Biochemist: The target is a DUF5348 domain-containing protein from Bacillales: MSRGILVFDQSEQEWRAWIGQEAYYIVQGDTFELRVQNRYFRAFLEKDWEWFVTLNYEVVFTLHPQEVYKIRINKQHHMKVGTPF

The starting nanobody, numbered sequentially along its chain, is: EVQLLESGGGEVQPGGSLRLSCAASGFTVSTYNMSWYRQAPGKQREWVSTIFWQGFGIYAESVKGRFTISRDNAKNTLYLQMSSLRAEDTAVYYCATPATRSPAGIGLDDMAYWGQGTLVTVKP

The predicted pose of the binder on its target:
Amino acid sequence: MSRGILVFDQSEQEWRAWIGQEAYYIVQGDTFELRVQNRYFRAFLEKDWEWFVTLNYEVVFTLHPQEVYKIRINKQHHMKVGTPF
Amino acid sequence: EVQLLESGGGEVQPGGSLRLSCAASGFTVSTYNMSWYRQAPGKQREWVSTIFWQGFGIYAESVKGRFTISRDNAKNTLYLQMSSLRAEDTAVYYCATPATRSPAGIGLDDMAYWGQGTLVTVKP
């Protein structure tokens, strides 16, 4: 698990996980760990009218595009953002 | 037309501090991610820091804890506060932005607009 931040990309209307200089796609149906008050919870990403995660299969937590969240991801489970040359 | 103009460079002793400014025109700085890059003589241009449109900054490992990126939306200006400067920080510093709806990398190829640069010299 790699520590990073979850940042909303305004131009693409998508979430990105930033691990150092690398960005990874975070899309609907993805799981990661969301930090809340110094603890990490399993988060399952969905969108209805708003973006939200379900924490530990139980609690709905709304994600706000203007906020930046601390997360952990398994990089092997997400596509890296970039243009191959 | 988008324009970026860096200022605040100069000579400084090791351990000193400088604040760089990047005056933006043609767009609002809080609309897009904004970045600082630097290029030392004979080296490739390298990423230093990015502030996301949400206001959160990230940093290259070589400058983390010493440099702070910020902005003043009222002045439409990006800043880089540099402290604990070292000889290896000597470079021309550039501000840049992707200024686009397209994807937000922080590689050189992702930047649509660049400033002219400001020279920072840390004496040996």

Structural biologist: Every structure and effect on binding discussed here comes from computation, not experiment.

Biochemist: What does Ile106→Pro do? In the binder's CDR3 loop, Ile106 rests against the target's Trp18 and Gln21.

Structural biologist: It brings a predicted loss, and the design has no reliable placement on the target. Proline restricts the backbone and lacks an amide hydrogen, either of which may trouble this loop.

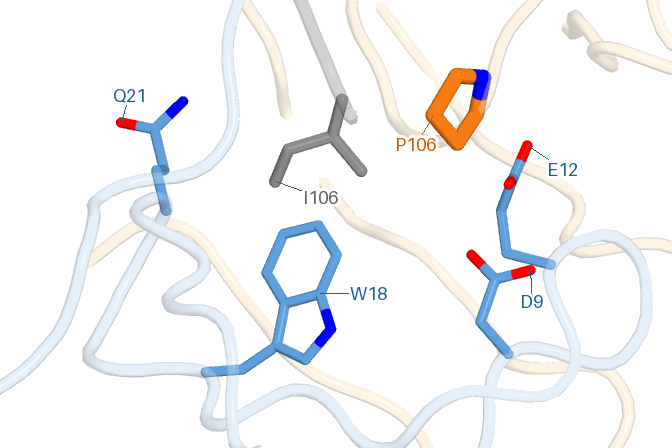
Ile106→Pro is overlaid on the earlier pose, with the old side chain gray, the new one orange, and target residues Asp9, Glu12, Trp18 and Gln21 blue. Dashes in these pictures mark polar contacts in a single prediction; the description keeps to bonds found in a majority of the models.

Biochemist: In CDR2, Phe52 lies against the target's strand residues Ile5, Val7 and Trp18. How does Phe52→Val fare?

Structural biologist: A loss is predicted against the start. The binding geometry is uncertain, but valine is probably too short to cover this hydrophobic patch.

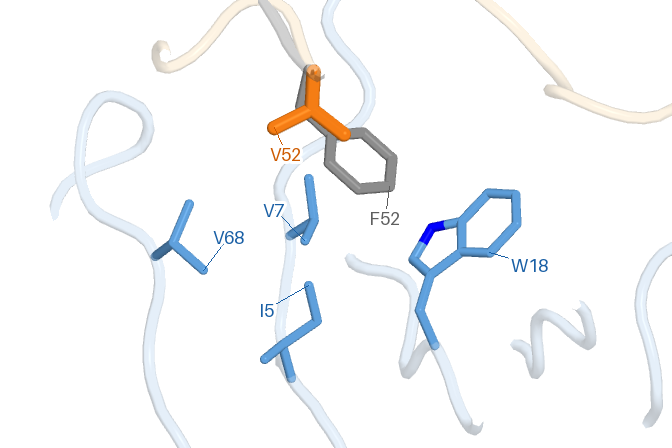
Phe52→Val is laid onto the earlier pose beside target Ile5, Val7, Trp18 and Val68.

Biochemist: And Phe56→Tyr, where the CDR2 ring meets the target's Ile5 and Val68?

Structural biologist: That gives a predicted gain, making this design the current lead. Tyrosine keeps both partners, so the contacts don't explain the improvement. Its hydroxyl may suit a partly exposed position.

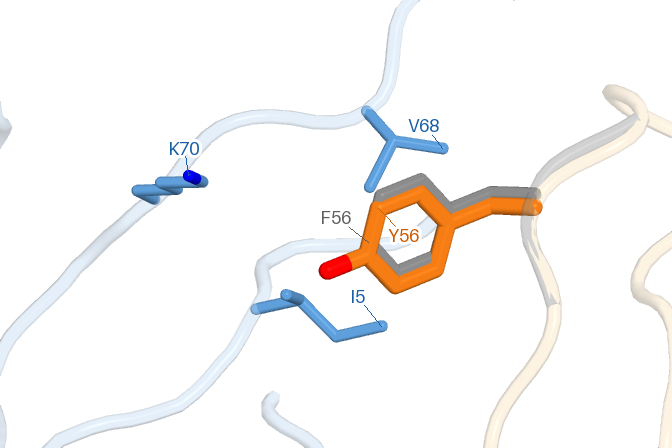
Phe56→Tyr appears with target Ile5, Val68 and Lys70.

Biochemist: With Tyr56 carried forward, what about Phe52→Leu, again at the target's Ile5, Val7 and Trp18?

Structural biologist: The predicted loss is large, and no dependable pose emerges. Leucine and valine are both hydrophobic, so the patch seems to need the broad, flat ring as well.

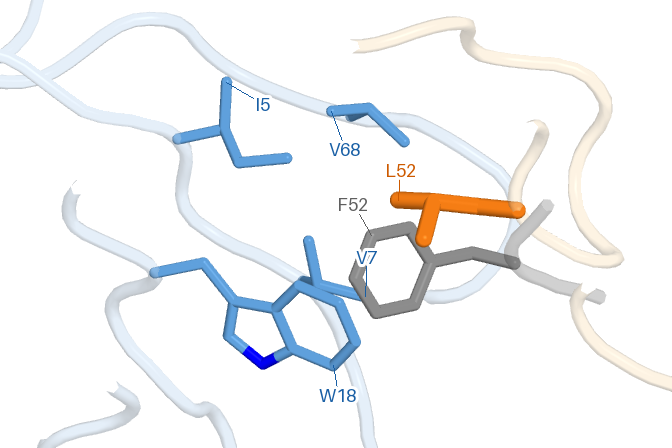
Phe52→Leu faces target Ile5, Val7, Trp18 and Val68.

Biochemist: Pro103 in CDR3 only grazes the target's Asp9. What happens with Pro103→Tyr?

Structural biologist: It scores as a predicted loss, with the new contacts unclear. Proline may matter more for shaping the loop than for touching the target.

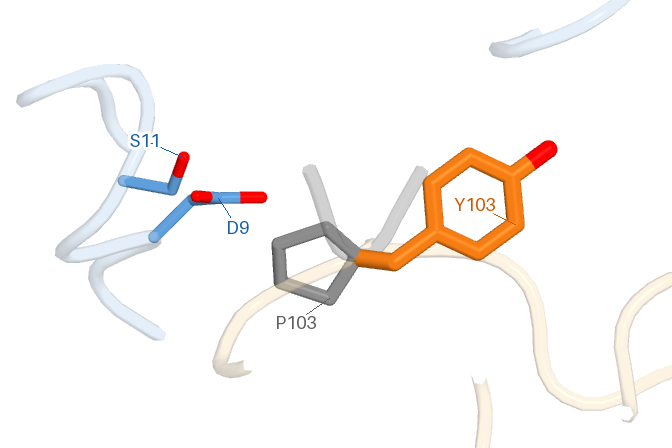
Pro103→Tyr is shown near target Asp9 and Ser11.

Biochemist: Its neighbor Ser102 brushes Ser11 and Glu12 in a target loop. How about Ser102→Ile?

Structural biologist: A large predicted loss follows. The complex is too uncertain to read, though a bulky hydrophobic group plausibly fits poorly beside those polar residues.

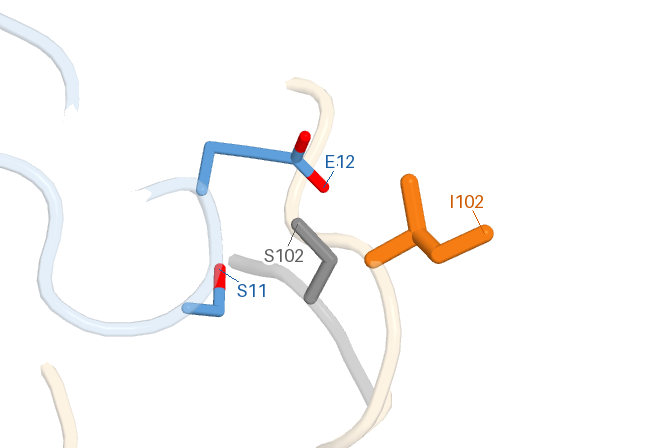
Ser102→Ile is drawn with target Ser11 and Glu12.

Biochemist: What does Ile58→Gln do in CDR2? The isoleucine lightly touches the target's Ile5, Trp18 and Gly20.

Structural biologist: It produces a large predicted loss and leaves the binder's placement unresolved. A polar amide may be unwelcome at the rim of the hydrophobic patch.

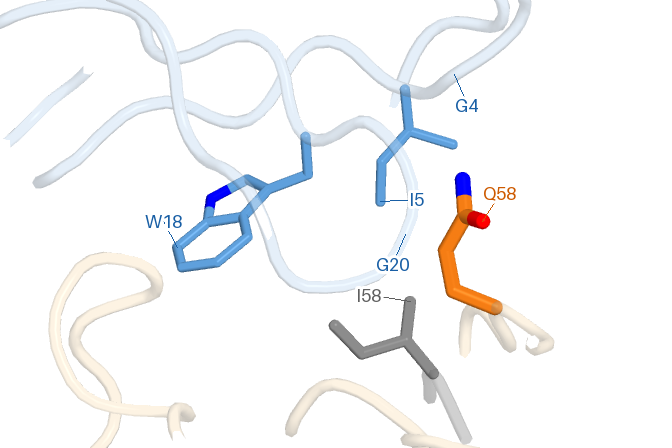
Ile58→Gln appears with target Gly4, Ile5, Trp18 and Gly20.

Biochemist: And Arg101→Pro in CDR3? Arg101 leans on the target's Ser11 in the starting design but has no consistent partner in the current lead.

Structural biologist: The predicted gain is large, and this design becomes the current lead. Proline only skims the target's Asp9 and Ser11, which hardly explains it. Stiffening the loop or removing a long, charged side chain could be responsible.

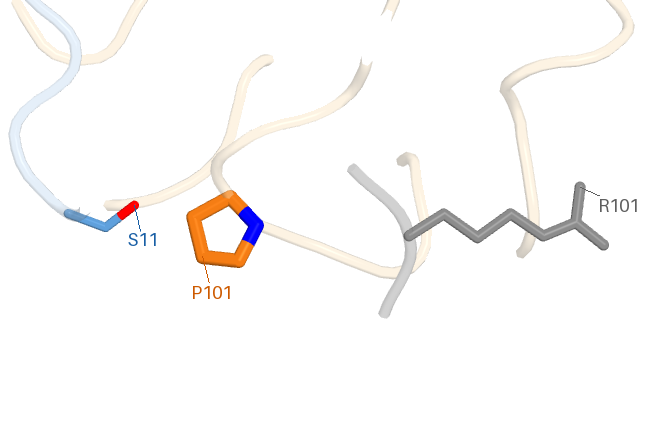
Arg101→Pro is shown near target Ser11, with the old binder laid onto the new pose.

Biochemist: Binder Ile58 now sits just within reach of the target's Ile5 and Gly20. What about Ile58→Leu?

Structural biologist: Predicted binding is essentially unchanged, so the current lead keeps isoleucine. Leucine retains only a faint contact with Gly20. Set beside glutamine, this suggests that hydrophobic character matters more here than exact shape.

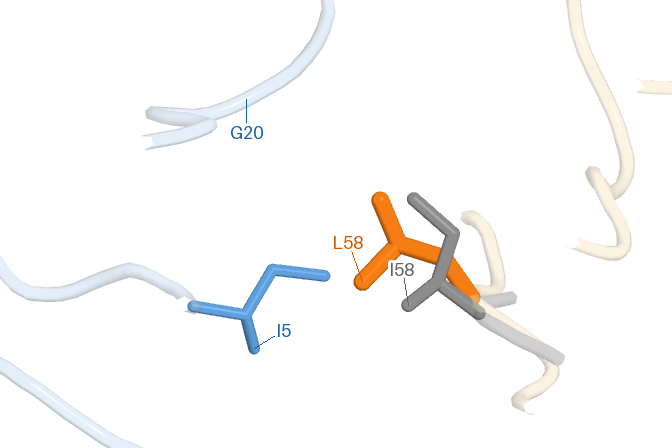
Ile58→Leu is drawn beside target Ile5 and Gly20.

Biochemist: How do Pro101→Gln and Ile106→Val fare together? Pro101 skims the target's Asp9 and Ser11, while Ile106 presses on Trp18 and Gln21 and hydrogen-bonds to Gln21 through its backbone.

Structural biologist: The pair yields a predicted gain, and both mutations enter the current lead. Each new residue keeps its predecessor's contacts, so the cause is unclear and neither can take the credit alone. Since glutamine serves at 101, the earlier gain may owe more to losing arginine than to proline's rigidity.

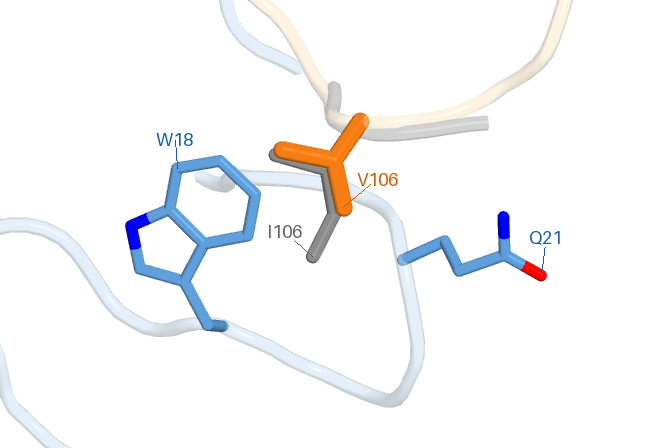
Ile106→Val is shown against target Trp18 and Gln21.

Biochemist: What of Val106→Asn, given valine's packing on the target's Trp18 and Gln21 and its backbone bonds to Gln21?

Structural biologist: That is a large predicted loss. Those contacts all persist, and binder Pro103 even reaches Trp18, so the contacts alone don't account for it. Partly burying an amide against tryptophan may cost favorable interactions with water.

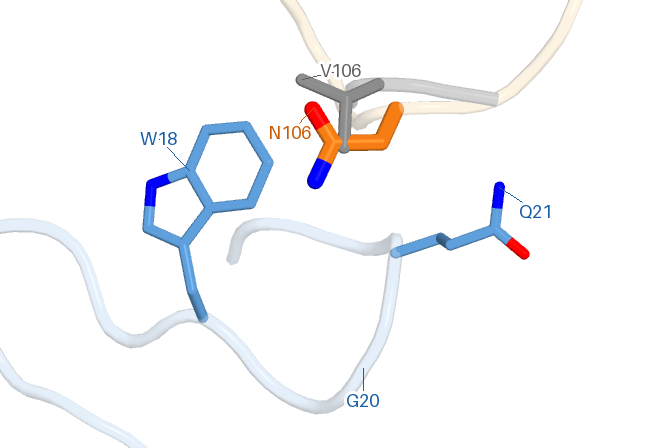
Val106→Asn appears with target Trp18, Gly20 and Gln21.

Biochemist: Suppose Gly105→Val accompanies Val106→Ser. Gly105 lies lightly along the target's Trp18, Gln21, Glu22 and Ala23, next to Val106's hold on Trp18 and Gln21.

Structural biologist: The design shows a large predicted loss, and the binder shifts. Val105 meets Trp18, while Ser106 keeps only its packing against Gln21. Binder Ser102 loses a hydrogen bond to target Asp9, and binder Ala104 lets go of target Ala23 and Val81. Crowding at 105, polarity at 106, or both could be displacing the loop.

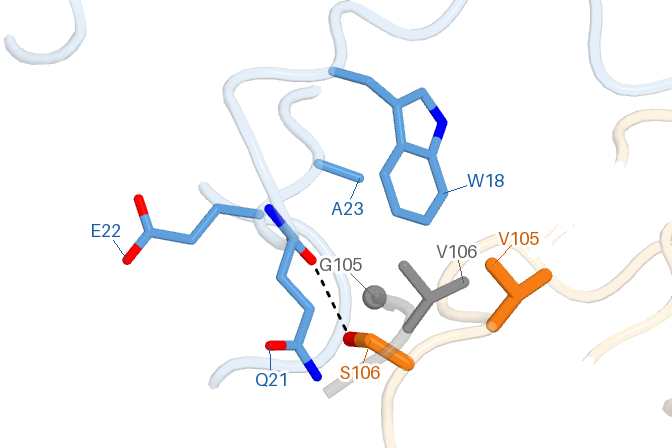
Gly105→Val and Val106→Ser are drawn with target Trp18, Gln21, Glu22 and Ala23.

Biochemist: Binder Ala104 shares a backbone hydrogen bond with the target's Ala23 and nestles against Val81. What does Ala104→Ser do?

Structural biologist: It causes a large predicted loss. Serine merely brushes the target's Val81 and Gly82, the Ala23 bond disappears, and binder Val106 loses a backbone bond to Gln21. The hydroxyl probably disturbs a snug, nonpolar fit.

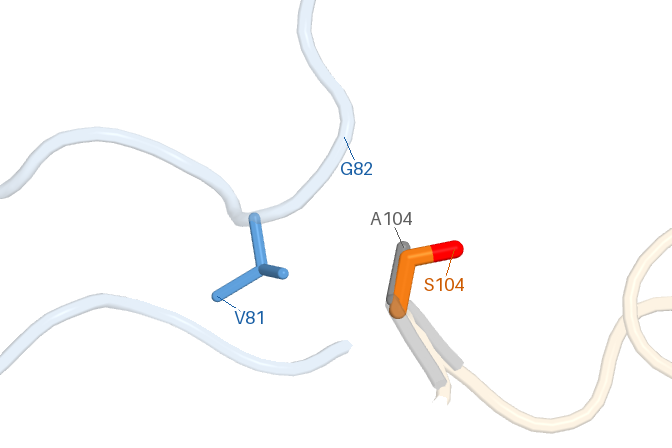
Ala104→Ser sits near target Val81 and Gly82.

Biochemist: And Gly107→Asn, at a CDR3 position in glancing contact with the target's Gln21?

Structural biologist: A large loss is predicted. Asparagine finds no stable partner, and although binder Ile58 settles against Trp18, the backbone bonds from Ala104 and Val106 to the target vanish. Glycine may permit a turn that aligns them.

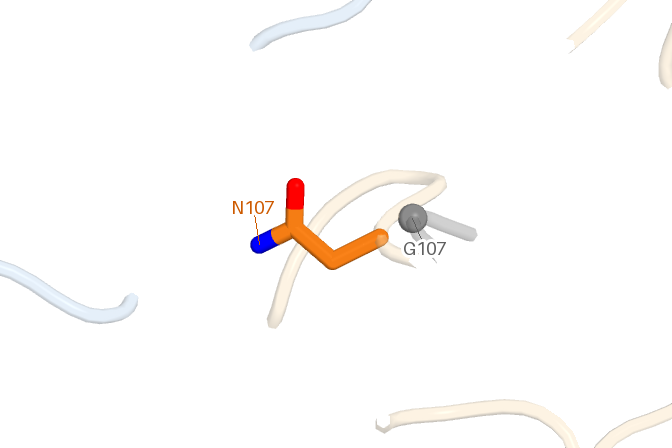
Gly107→Asn is shown with the old binder laid onto the new pose and no target residue close enough to draw.

Biochemist: What about Ala104→Val with Val106→Leu? The alanine engages the target's Ala23 and Val81, and the valine its Trp18 and Gln21.

Structural biologist: Together they give a large predicted loss. Leu106 preserves the old contacts, while Val104 rests on Val81 and Gly82 without the Ala23 bond. Binder Pro103 gains contact with Trp18, and binder Trp53 parts from target Pro65. Extra bulk may push the loop out of register, though neither mutation is isolated.

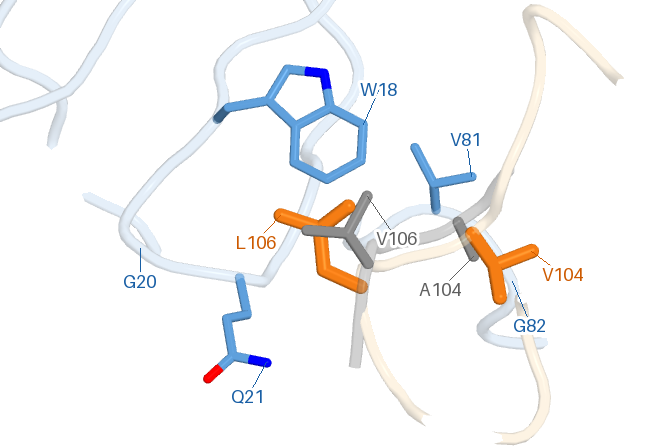
Ala104→Val and Val106→Leu appear with target Trp18, Gly20, Gln21, Val81 and Gly82.

Biochemist: How does Gly107→Glu fare, replacing the glycine that grazes the target's Gln21?

Structural biologist: The result is a large predicted loss, with no trustworthy pose. Since neutral asparagine also does badly, losing glycine's compactness and flexibility seems a likelier cause than charge alone.

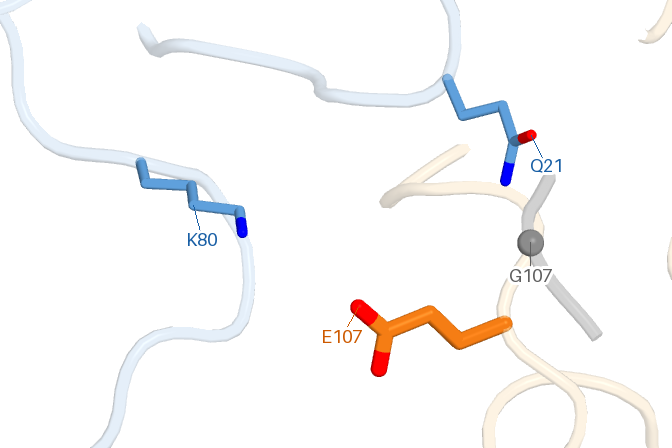
Gly107→Glu is drawn with target Gln21 and Lys80.

Biochemist: Which design ranks best overall?

Structural biologist: The one carrying Phe56→Tyr, Arg101→Gln and Ile106→Val, with a large predicted gain over the start and a confidently modelled interface. Its sequence is: EVQLLESGGGEVQPGGSLRLSCAASGFTVSTYNMSWYRQAPGKQREWVSTIFWQGYGIYAESVKGRFTISRDNAKNTLYLQMSSLRAEDTAVYYCATPATQSPAGVGLDDMAYWGQGTLVTVKP

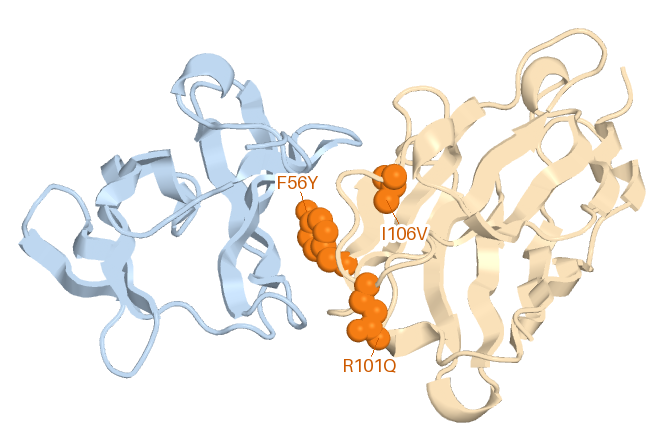
The whole final complex shows the target in pale blue and the binder in pale orange, with side chains that differ from the start as orange spheres.

Biochemist: So what does this target want from a binder?

Structural biologist: The predictions favor aromatic rings in CDR2: Phe52 over the target's Ile5, Val7 and Trp18, and Tyr56 against Ile5 and Val68, with isoleucine or leucine nearby at 58. Binder Trp53 and Gln54 hydrogen-bond to the target's backbone, and framework Trp47 rests on Gln21, though no mutation tests those three.

In CDR3, they favor compact residues that let the backbones pair. Ala104 bonds to the target's Ala23, and hydrophobic Val106 bonds to Gln21 while covering Trp18. Ser102 supplies a hydrogen bond to target Asp9, and Pro103 and Gly107 probably shape the loop. Glutamine or proline serves at 101, and glycine is the safer choice at 105, which changes only within a pair.

They disfavor smaller aliphatic residues at 52, glutamine at 58, arginine at 101, proline or polar side chains at 106, and added bulk at 102, 103, 104 or 107.